Substitutions in a nanobody against a Clp protease subunit

The starting design is a nanobody (VHH) modelled against the ATP-dependent Clp protease proteolytic subunit from Bacteria candidate phyla, which it meets with all three CDR loops and part of its framework. All structures and binding effects here are computed estimates that experiments would have to confirm.

Target sequence: MQIVNYIASGFGIHDSLTVFGREHDAAVTITGYGPIMSMGVLILQAGDIRRMPSNSRMLLHPTSTRISGDIGRAEFHIEEARALYTMYTEIISERVRNAGKEMTPEDVSNLMQANAGVGTHLTSEQALEFGLIDEIV

Starting nanobody: EVQLVESGGGLVQAGGSLRLSCAASGSISRFAVMRWYRQAPGKQRELVASITDSGSTNYVDSVKGRFTISRDNAENTLYLQMNSLKPEDTAVYYCWDRYKNDPNLYYWGQGTQVTVSS

Co-folded model of the target and the binder:
């Protein structure tokens, strides 16, 4: 079952960068090139300086999960997917709140489900105002 | 814990200039991002300008070309030079600084009032 592993790898990358910065007392700069979506949005949040080119777009959208196997295996994977989704919305909402905007994990979920499930597009300027990046390059 | 104290606000005629200062009680070299926000009566607090530890700056469209954010590590002070002031710039201005290596370690100043009269 690899779908849960892809999401878990995104969190693993995020946490590894955070720990590295703390252990080395080093600023971590992360630049998102191209469309920033899904686990890419989360990984970017591990940066002390989160950068985005002016032409890029950030997309807050739902992640799909494909479940296969017997019902016991499927139930286990659904529970894992829900836990990771909760952690994702908690991190994003916290970054927005740190920038002085009101935002709950439910608000993040609503943005991700908006526009008939397409999600919410942010320009680089909107992402800056939202508190999800620090620099437009 | 770092304390941030803004100064330099006041009453000014439209077209005038003000320079805001935000003095930090500790070294500002430890901050990854430093920003100015403002809050007009009856509105939510909004971003005005930001500067990173590398010196890169960003501004909201309404202030581009009129405001300049800068910092001085030797003085541990963040600045906002505001030129060509307009009545719509009237607000309480706040500095906000976030430490490196901890996105949850940030500080707000107490604010300084800027009033632009027509």
């Amino acid at each position: 079952m690899q779908i849960v592993n892809y999401i878990a790898s995104g969190f693993g990358i995020h946490d590894s960068l955070t720990v590295f910065g703390r252990e080395h007392d080093a600023a971590v700069t992360i630049t998102g090139y191209g469309p920033i979506m899904s686990m890419g949005v989360l990984i970017l949040q591990a940066g002390d300086i989160r950068r985005m080119p002016s032409n890029s777009r950030m997309l807050l959208h739902p992640t799909s999960t494909r479940i296969s196997g017997d019902i016991g295996r499927a139930e286990f994977h659904i529970e894992e997917a829900r836990a990771l989704y909760t952690m994702y919305t908690e991190i994003i909402s916290e970054r927005v709140r740190n920038a002085g905007k009101e935002m709950t994990p439910e608000d993040v979920s609503n943005l991700m489900q908006a526009n008939a499930g397409v999600g919410t597009h942010l320009t680089s300027e909107q992402a800056l105002e939202f508190g999800l990046i620090d620099e437009i390059v | 814990e770092v304390q941030l104290v803004e100064s330099g606000g006041g009453l000014v005629q439209a077209g005038g200039s003000l320079r805001l200062s935000c003095a930090a009680s500790g070294s500002i070299s430890r901050f990854a991002v430093m920003r100015w926000y403002r809050q007009a009566p009856g509105k939510q607090r909004e971003l005005v300008a930001s500067i990173t530890d590398s010196g890169s700056t960003n501004y909201v469209d309404s202030v581009k070309g009129r405001f300049t954010i800068s910092r001085d590590n030797a003085e541990n002070t963040l600045y906002l030079q505001m030129n060509s002031l307009k009545p719509e710039d009237t607000a309480v201005y706040y500095c906000w600084d976030r430490y490196k290596n901890d996105p949850n370690l940030y500080y707000w100043g107490q604010g300084t009032q800027v009033t632009v009269s027509s």

Residues are numbered sequentially along each chain, with no antibody numbering scheme. The binder's R35 and R98 form salt bridges with target D134. In CDR3, N101 reaches target G21, R22, A26 and D48, while P103, N104 and Y106 lie along the target helix carrying E94, R95 and N98. CDR2 rests on the target's strand residues I49, E135 and I136. Each mutant is compared with its parent, the best design so far.

Problem: What does D102N do in the binder's CDR3?

Solution: The mutant ranks about the same, so the parent stays. D102 only grazes target R22 and D48, and asparagine keeps a faint contact with D48. The charge seems to matter little in this setting.

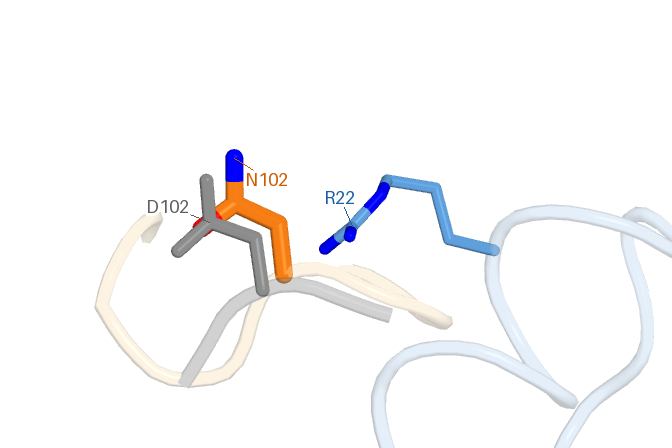
D102N beside target R22, with the old side chain gray, the new one orange and target residues blue. Dashes in these pictures mark polar contacts in a single prediction; the discussion ignores those that don't recur across predictions.

Problem: How does T52L+Y99G, spanning CDR2 and CDR3, fare?

Solution: Predicted binding is essentially unchanged, and neither substitution is kept. Leucine retains threonine's contact with target I49 and adds E135, while position 99 merely brushes target D48 before and after. Elsewhere, binder S56 stops packing against target E135 and binder N104 loses its hydrogen bond to target E94, so gains and losses may cancel.

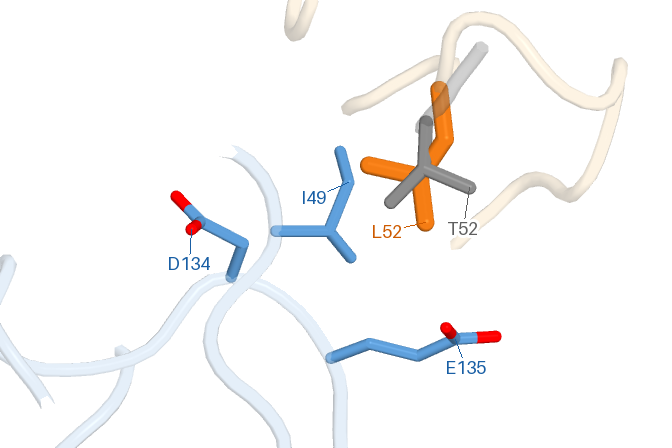
T52L with target I49, D134 and E135.

Problem: What happens with R98Y in CDR3?

Solution: It is predicted to weaken binding greatly and is dropped. Arginine forms a salt bridge with target D134 and a hydrogen bond to the backbone of target D48; with tyrosine, no reliable binding arrangement emerges. Those bonds apparently outweigh any repulsion from nearby target R50.

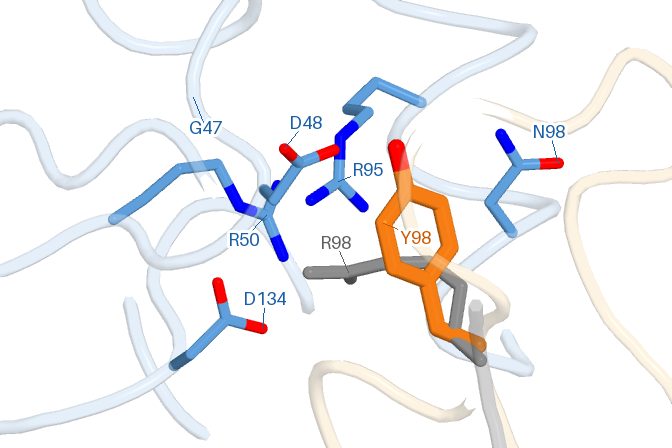
R98Y among target D48, R50, R95, N98 and D134.

Problem: What comes of removing a CDR3 hydroxyl with Y106F?

Solution: The mutant ranks better and becomes the parent. Both rings rest against target N98, so the contacts do not explain the gain. Possibly the hydroxyl is costly to bury without a bonding partner.

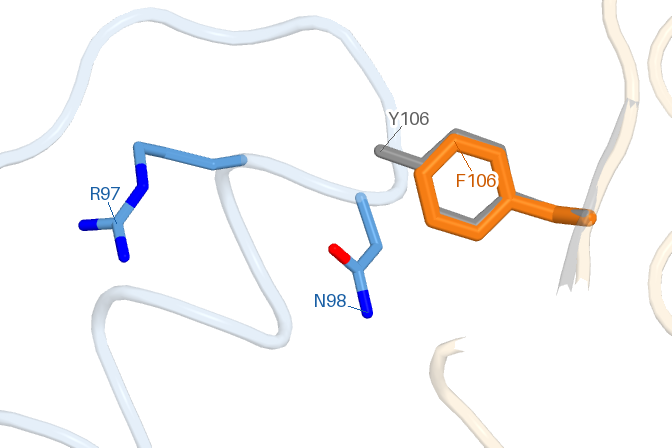
Y106F next to target R97 and N98.

Problem: How does the complex respond to N104V in CDR3?

Solution: Valine is predicted to destabilize the complex severely, and the parent stands. Asparagine hydrogen-bonds to target E94 and N98, which a valine side chain cannot do. The mutant cannot be placed with confidence, suggesting that these bonds help seat CDR3 on the helix.

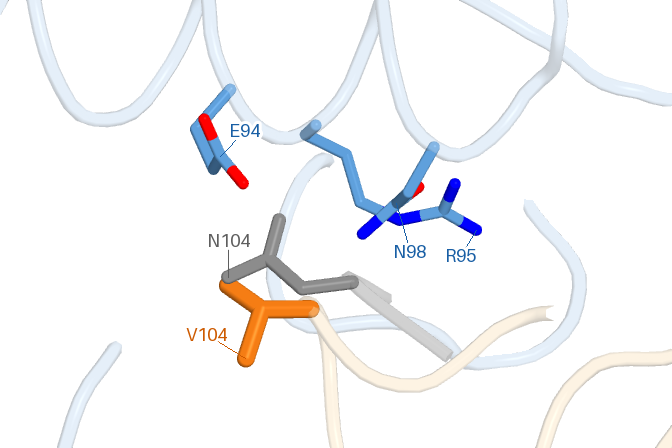
N104V with target E94, R95 and N98.

Problem: What is the effect of A32S+T52R, in CDR1 and CDR2?

Solution: This mutant is expected to be a much weaker binder and is set aside. In the parent, A32 touches target D48 and T52 touches target I49, but the mutant's placement is uncertain. A long, charged arginine may suit the nonpolar I49 poorly, though the serine could also be responsible.

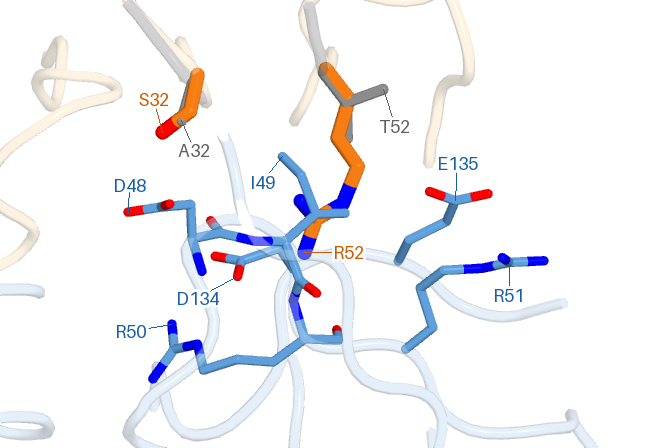
A32S+T52R overlaid on the parent's pose, near target D48, I49, R51 and E135.

Problem: What about enlarging a CDR1 and a CDR3 side chain with A32I+F106W?

Solution: The pair ranks worse and is not kept. Position 32 trades target D48 for A27 and I49, and tryptophan reaches target R95 as well as N98. Neighbours rearrange: binder K100 gains a salt bridge with target D48, but binder T52 leaves target I49 and binder N101 loses its bond to the backbone of target G21. The added bulk may disturb more than it contributes.

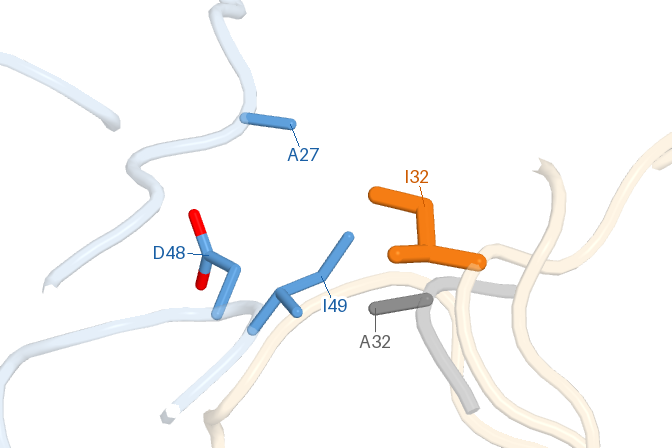
A32I with target A27, D48 and I49.

Problem: What follows from R35P in CDR1?

Solution: A sharp reduction in affinity is expected, so arginine stays. It pairs with target D134 and hydrogen-bonds to the backbone of target I133. Proline can do neither and may also distort the binder's backbone, which could explain why no convincing complex is found.

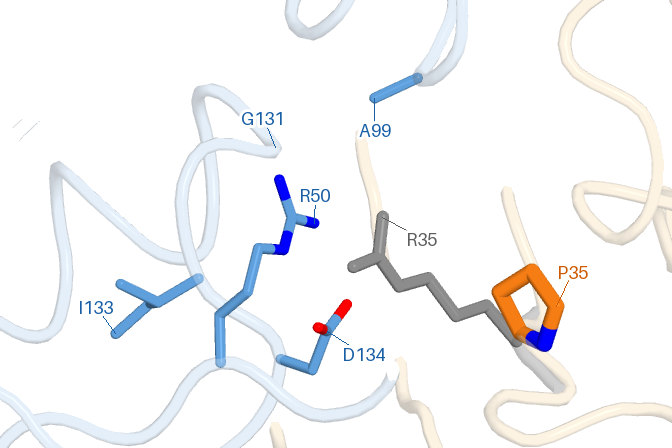
R35P overlaid on the parent's pose, near target R50, I133 and D134.

Problem: How does T52L behave on its own?

Solution: It is predicted to weaken binding and is discarded. Leucine again adds target E135 to the I49 contact, and binder S56 again loses its packing there, hinting at crowding in CDR2. Binder N101 also swaps a hydrogen bond with target D48 for one with D25.

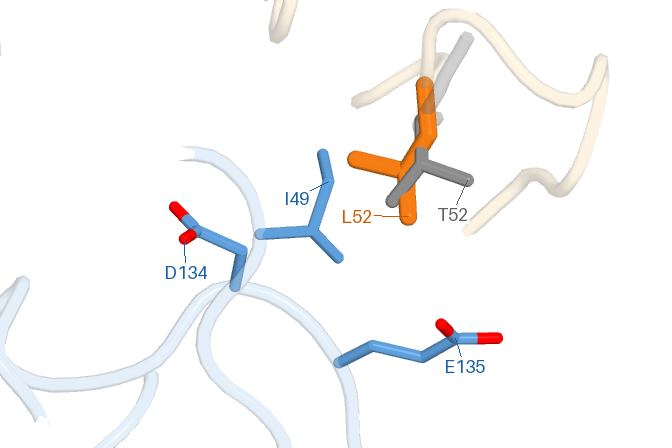
T52L beside target I49, D134 and E135.

Problem: What does R98K+N101R do to CDR3?

Solution: The combination is expected to reduce affinity, and the parent is retained. Lysine preserves arginine's bonds to target D48 and D134. R101, however, exchanges asparagine's hydrogen bonds with target G21, R22, A26 and D48 for a salt bridge with D25. That lost network is the likelier cause, although neither substitution is tested alone.

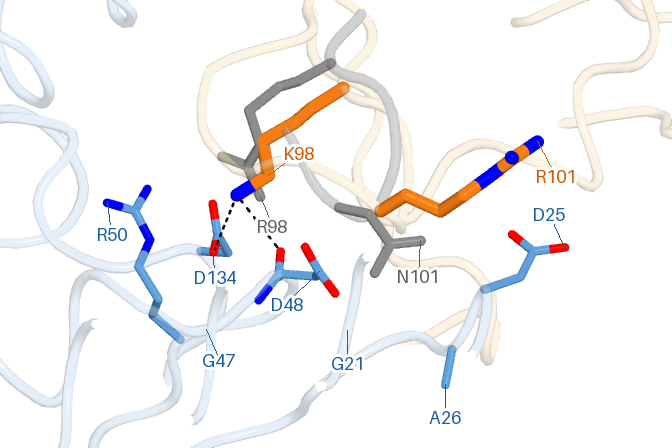
R98K+N101R with target G21, D25, A26, D48 and D134.

Problem: Where does R35N+P103M, in CDR1 and CDR3, rank?

Solution: It ranks far worse and is dropped, with no dependable model of the complex. Asparagine is neutral and probably too short to replace R35 at target I133 and D134. Methionine removes a rigid proline that lies against target R95 and bonds through its backbone to target N98. Either loss could matter.

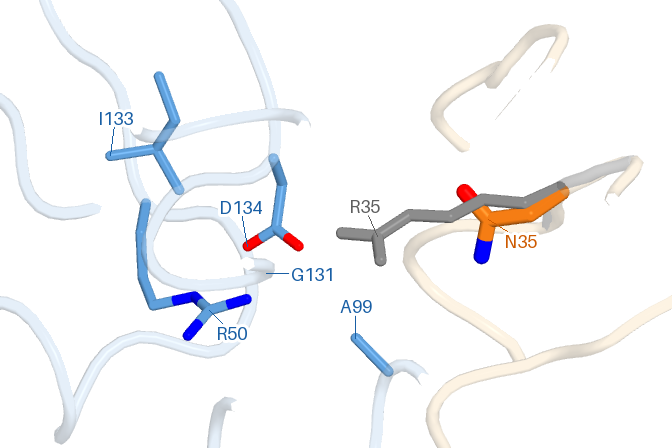
R35N overlaid on the parent's pose, near target R50, I133 and D134.

Problem: What results from A32L+S50T, in CDR1 and CDR2?

Solution: The pair is predicted to stabilize the complex, and both substitutions carry forward. Leucine keeps alanine's contact with target D48, which the earlier isoleucine gave up, and adds A27 and I49. Threonine, like serine, only skims target L128 and D134. Binder K100 also gains a salt bridge and a hydrogen bond with target D25. Leucine's fuller packing is a plausible cause, but its share is not isolated.

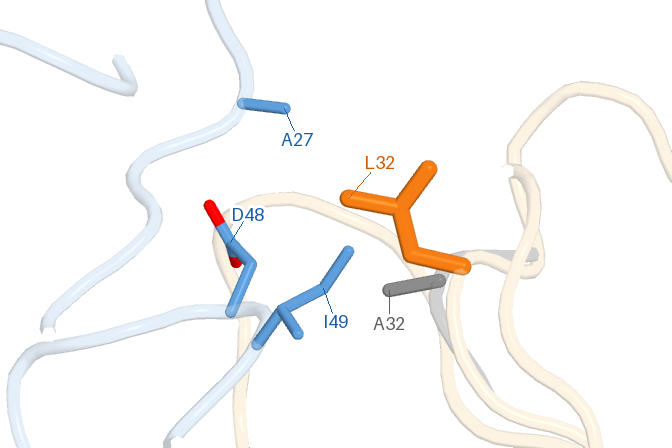
A32L with target A27, D48 and I49.

Problem: How does S54Y in CDR2 affect binding?

Solution: It is expected to enhance affinity and joins the parent. Serine has no consistent partner, whereas tyrosine lies against target I49 and E135 and hydrogen-bonds to E135. A ring tipped with a hydroxyl seems well matched to this mixed nonpolar and acidic patch. In CDR3, Y99 gains a bond to target D25, while K100 shifts from D25 to the backbone of target G21 and A26.

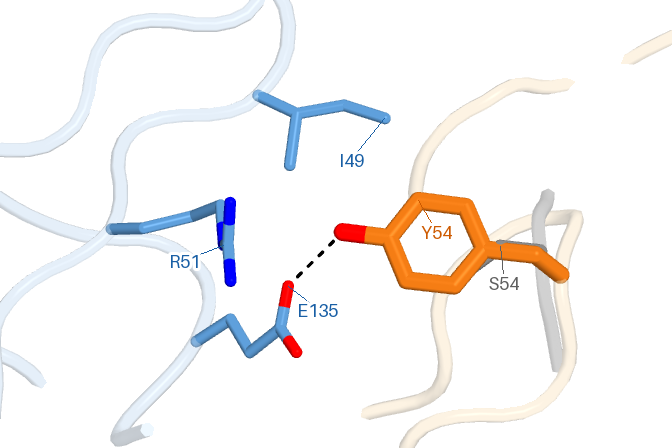
S54Y with target I49, R51 and E135.

Problem: What happens with R30S+T52I, in CDR1 and CDR2?

Solution: Binding is predicted to weaken greatly, so both are left behind. In the parent, R30 has no lasting target contact and T52 rests on target E135; the mutant has no trustworthy placement. Crowding by the larger isoleucine is plausible, but losing a positive charge at position 30 may contribute.

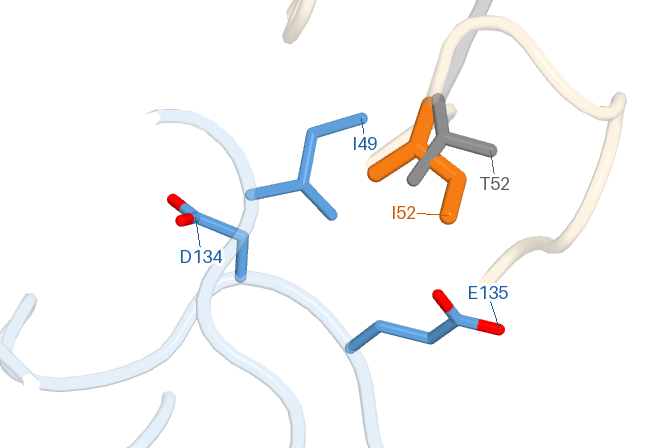
T52I overlaid on the parent's pose, near target I49, D134 and E135.

Problem: What does D102N+F106I bring to CDR3?

Solution: The mutant is expected to be a stronger binder and takes over as parent. Isoleucine keeps phenylalanine's contact with target N98. D102, which by now forms a salt bridge with target R22, gives way to an asparagine that just grazes target D48. Binder R30 and K100 engage target D25 in place of binder Y99, and binder Y37 loses its hydrogen bond to target A99. Removing a negative charge near target D25 and D48 might help, but D102N alone made no difference earlier, so the cause remains unclear.

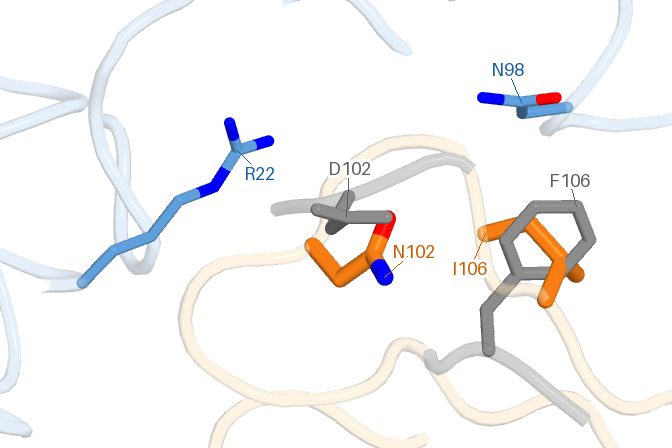
D102N+F106I with target R22 and N98.

Problem: How does N101Y in CDR3 fare?

Solution: It is predicted to destabilize the complex strongly and is not adopted. Asparagine nestles against target G21 and R22 while hydrogen-bonding to A26 and D48. Tyrosine is probably too large to reproduce that fit, and the mutant's position on the target is left unresolved.

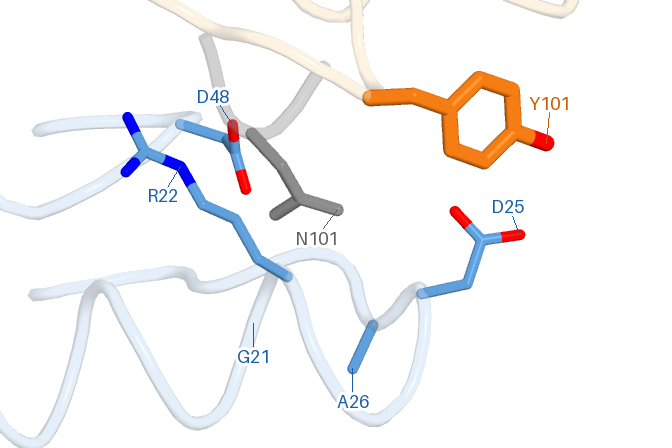
N101Y overlaid on the parent's pose, near target G21, R22, A26 and D48.

Problem: What is the effect of P103H+N104W in CDR3?

Solution: The mutant ranks far worse, and the parent stays. Histidine abandons proline's contacts with target R95 and N98 for A46, G47 and D48. Tryptophan leans on target R95 but lacks asparagine's hydrogen bonds to E94, R95 and N98. The new contacts apparently cannot make up for a looser hold on the helix.

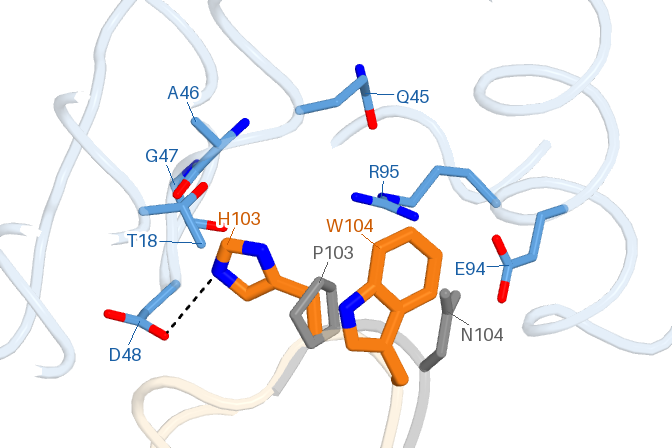
P103H+N104W with target A46, G47, D48, E94 and R95.

The best design overall is A32L+S50T+S54Y+D102N+Y106I. It ranks far better than the starting design, and its interface is predicted with confidence.

Final nanobody: EVQLVESGGGLVQAGGSLRLSCAASGSISRFLVMRWYRQAPGKQRELVATITDYGSTNYVDSVKGRFTISRDNAENTLYLQMNSLKPEDTAVYYCWDRYKNNPNLIYWGQGTQVTVSS

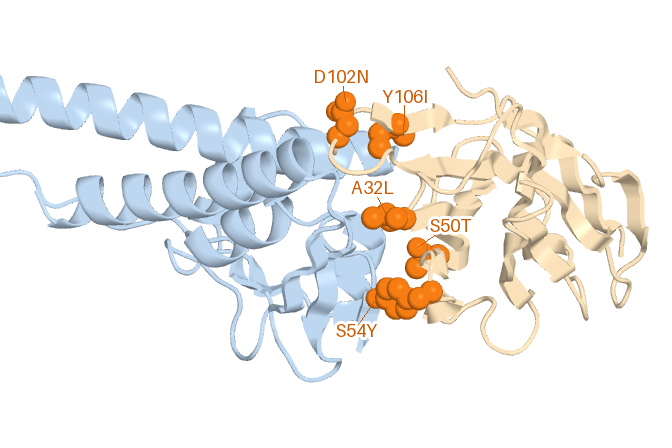
The final complex, with the target pale blue, the binder pale orange and side chains that differ from the start as orange spheres.

Against this target, the predictions favor positive side chains at binder positions 35 and 98, facing target D134. They also favor compact hydrogen-bonding residues in CDR3: N101 at target A26 and D48, and N104, next to P103, along the target helix bearing E94, R95 and N98. Around that core, they favor tyrosine at 54 over target I49 and E135, and a moderate nonpolar side chain at 106 against target N98. Leucine at 32 with threonine at 50, and asparagine at 102 with isoleucine at 106, are supported as pairs.

The predictions argue against removing the charge at 35 or 98, replacing the asparagines at 101 or 104 with bulky or nonpolar residues, and enlarging T52. New contacts tend to be favored when they leave the central polar network intact.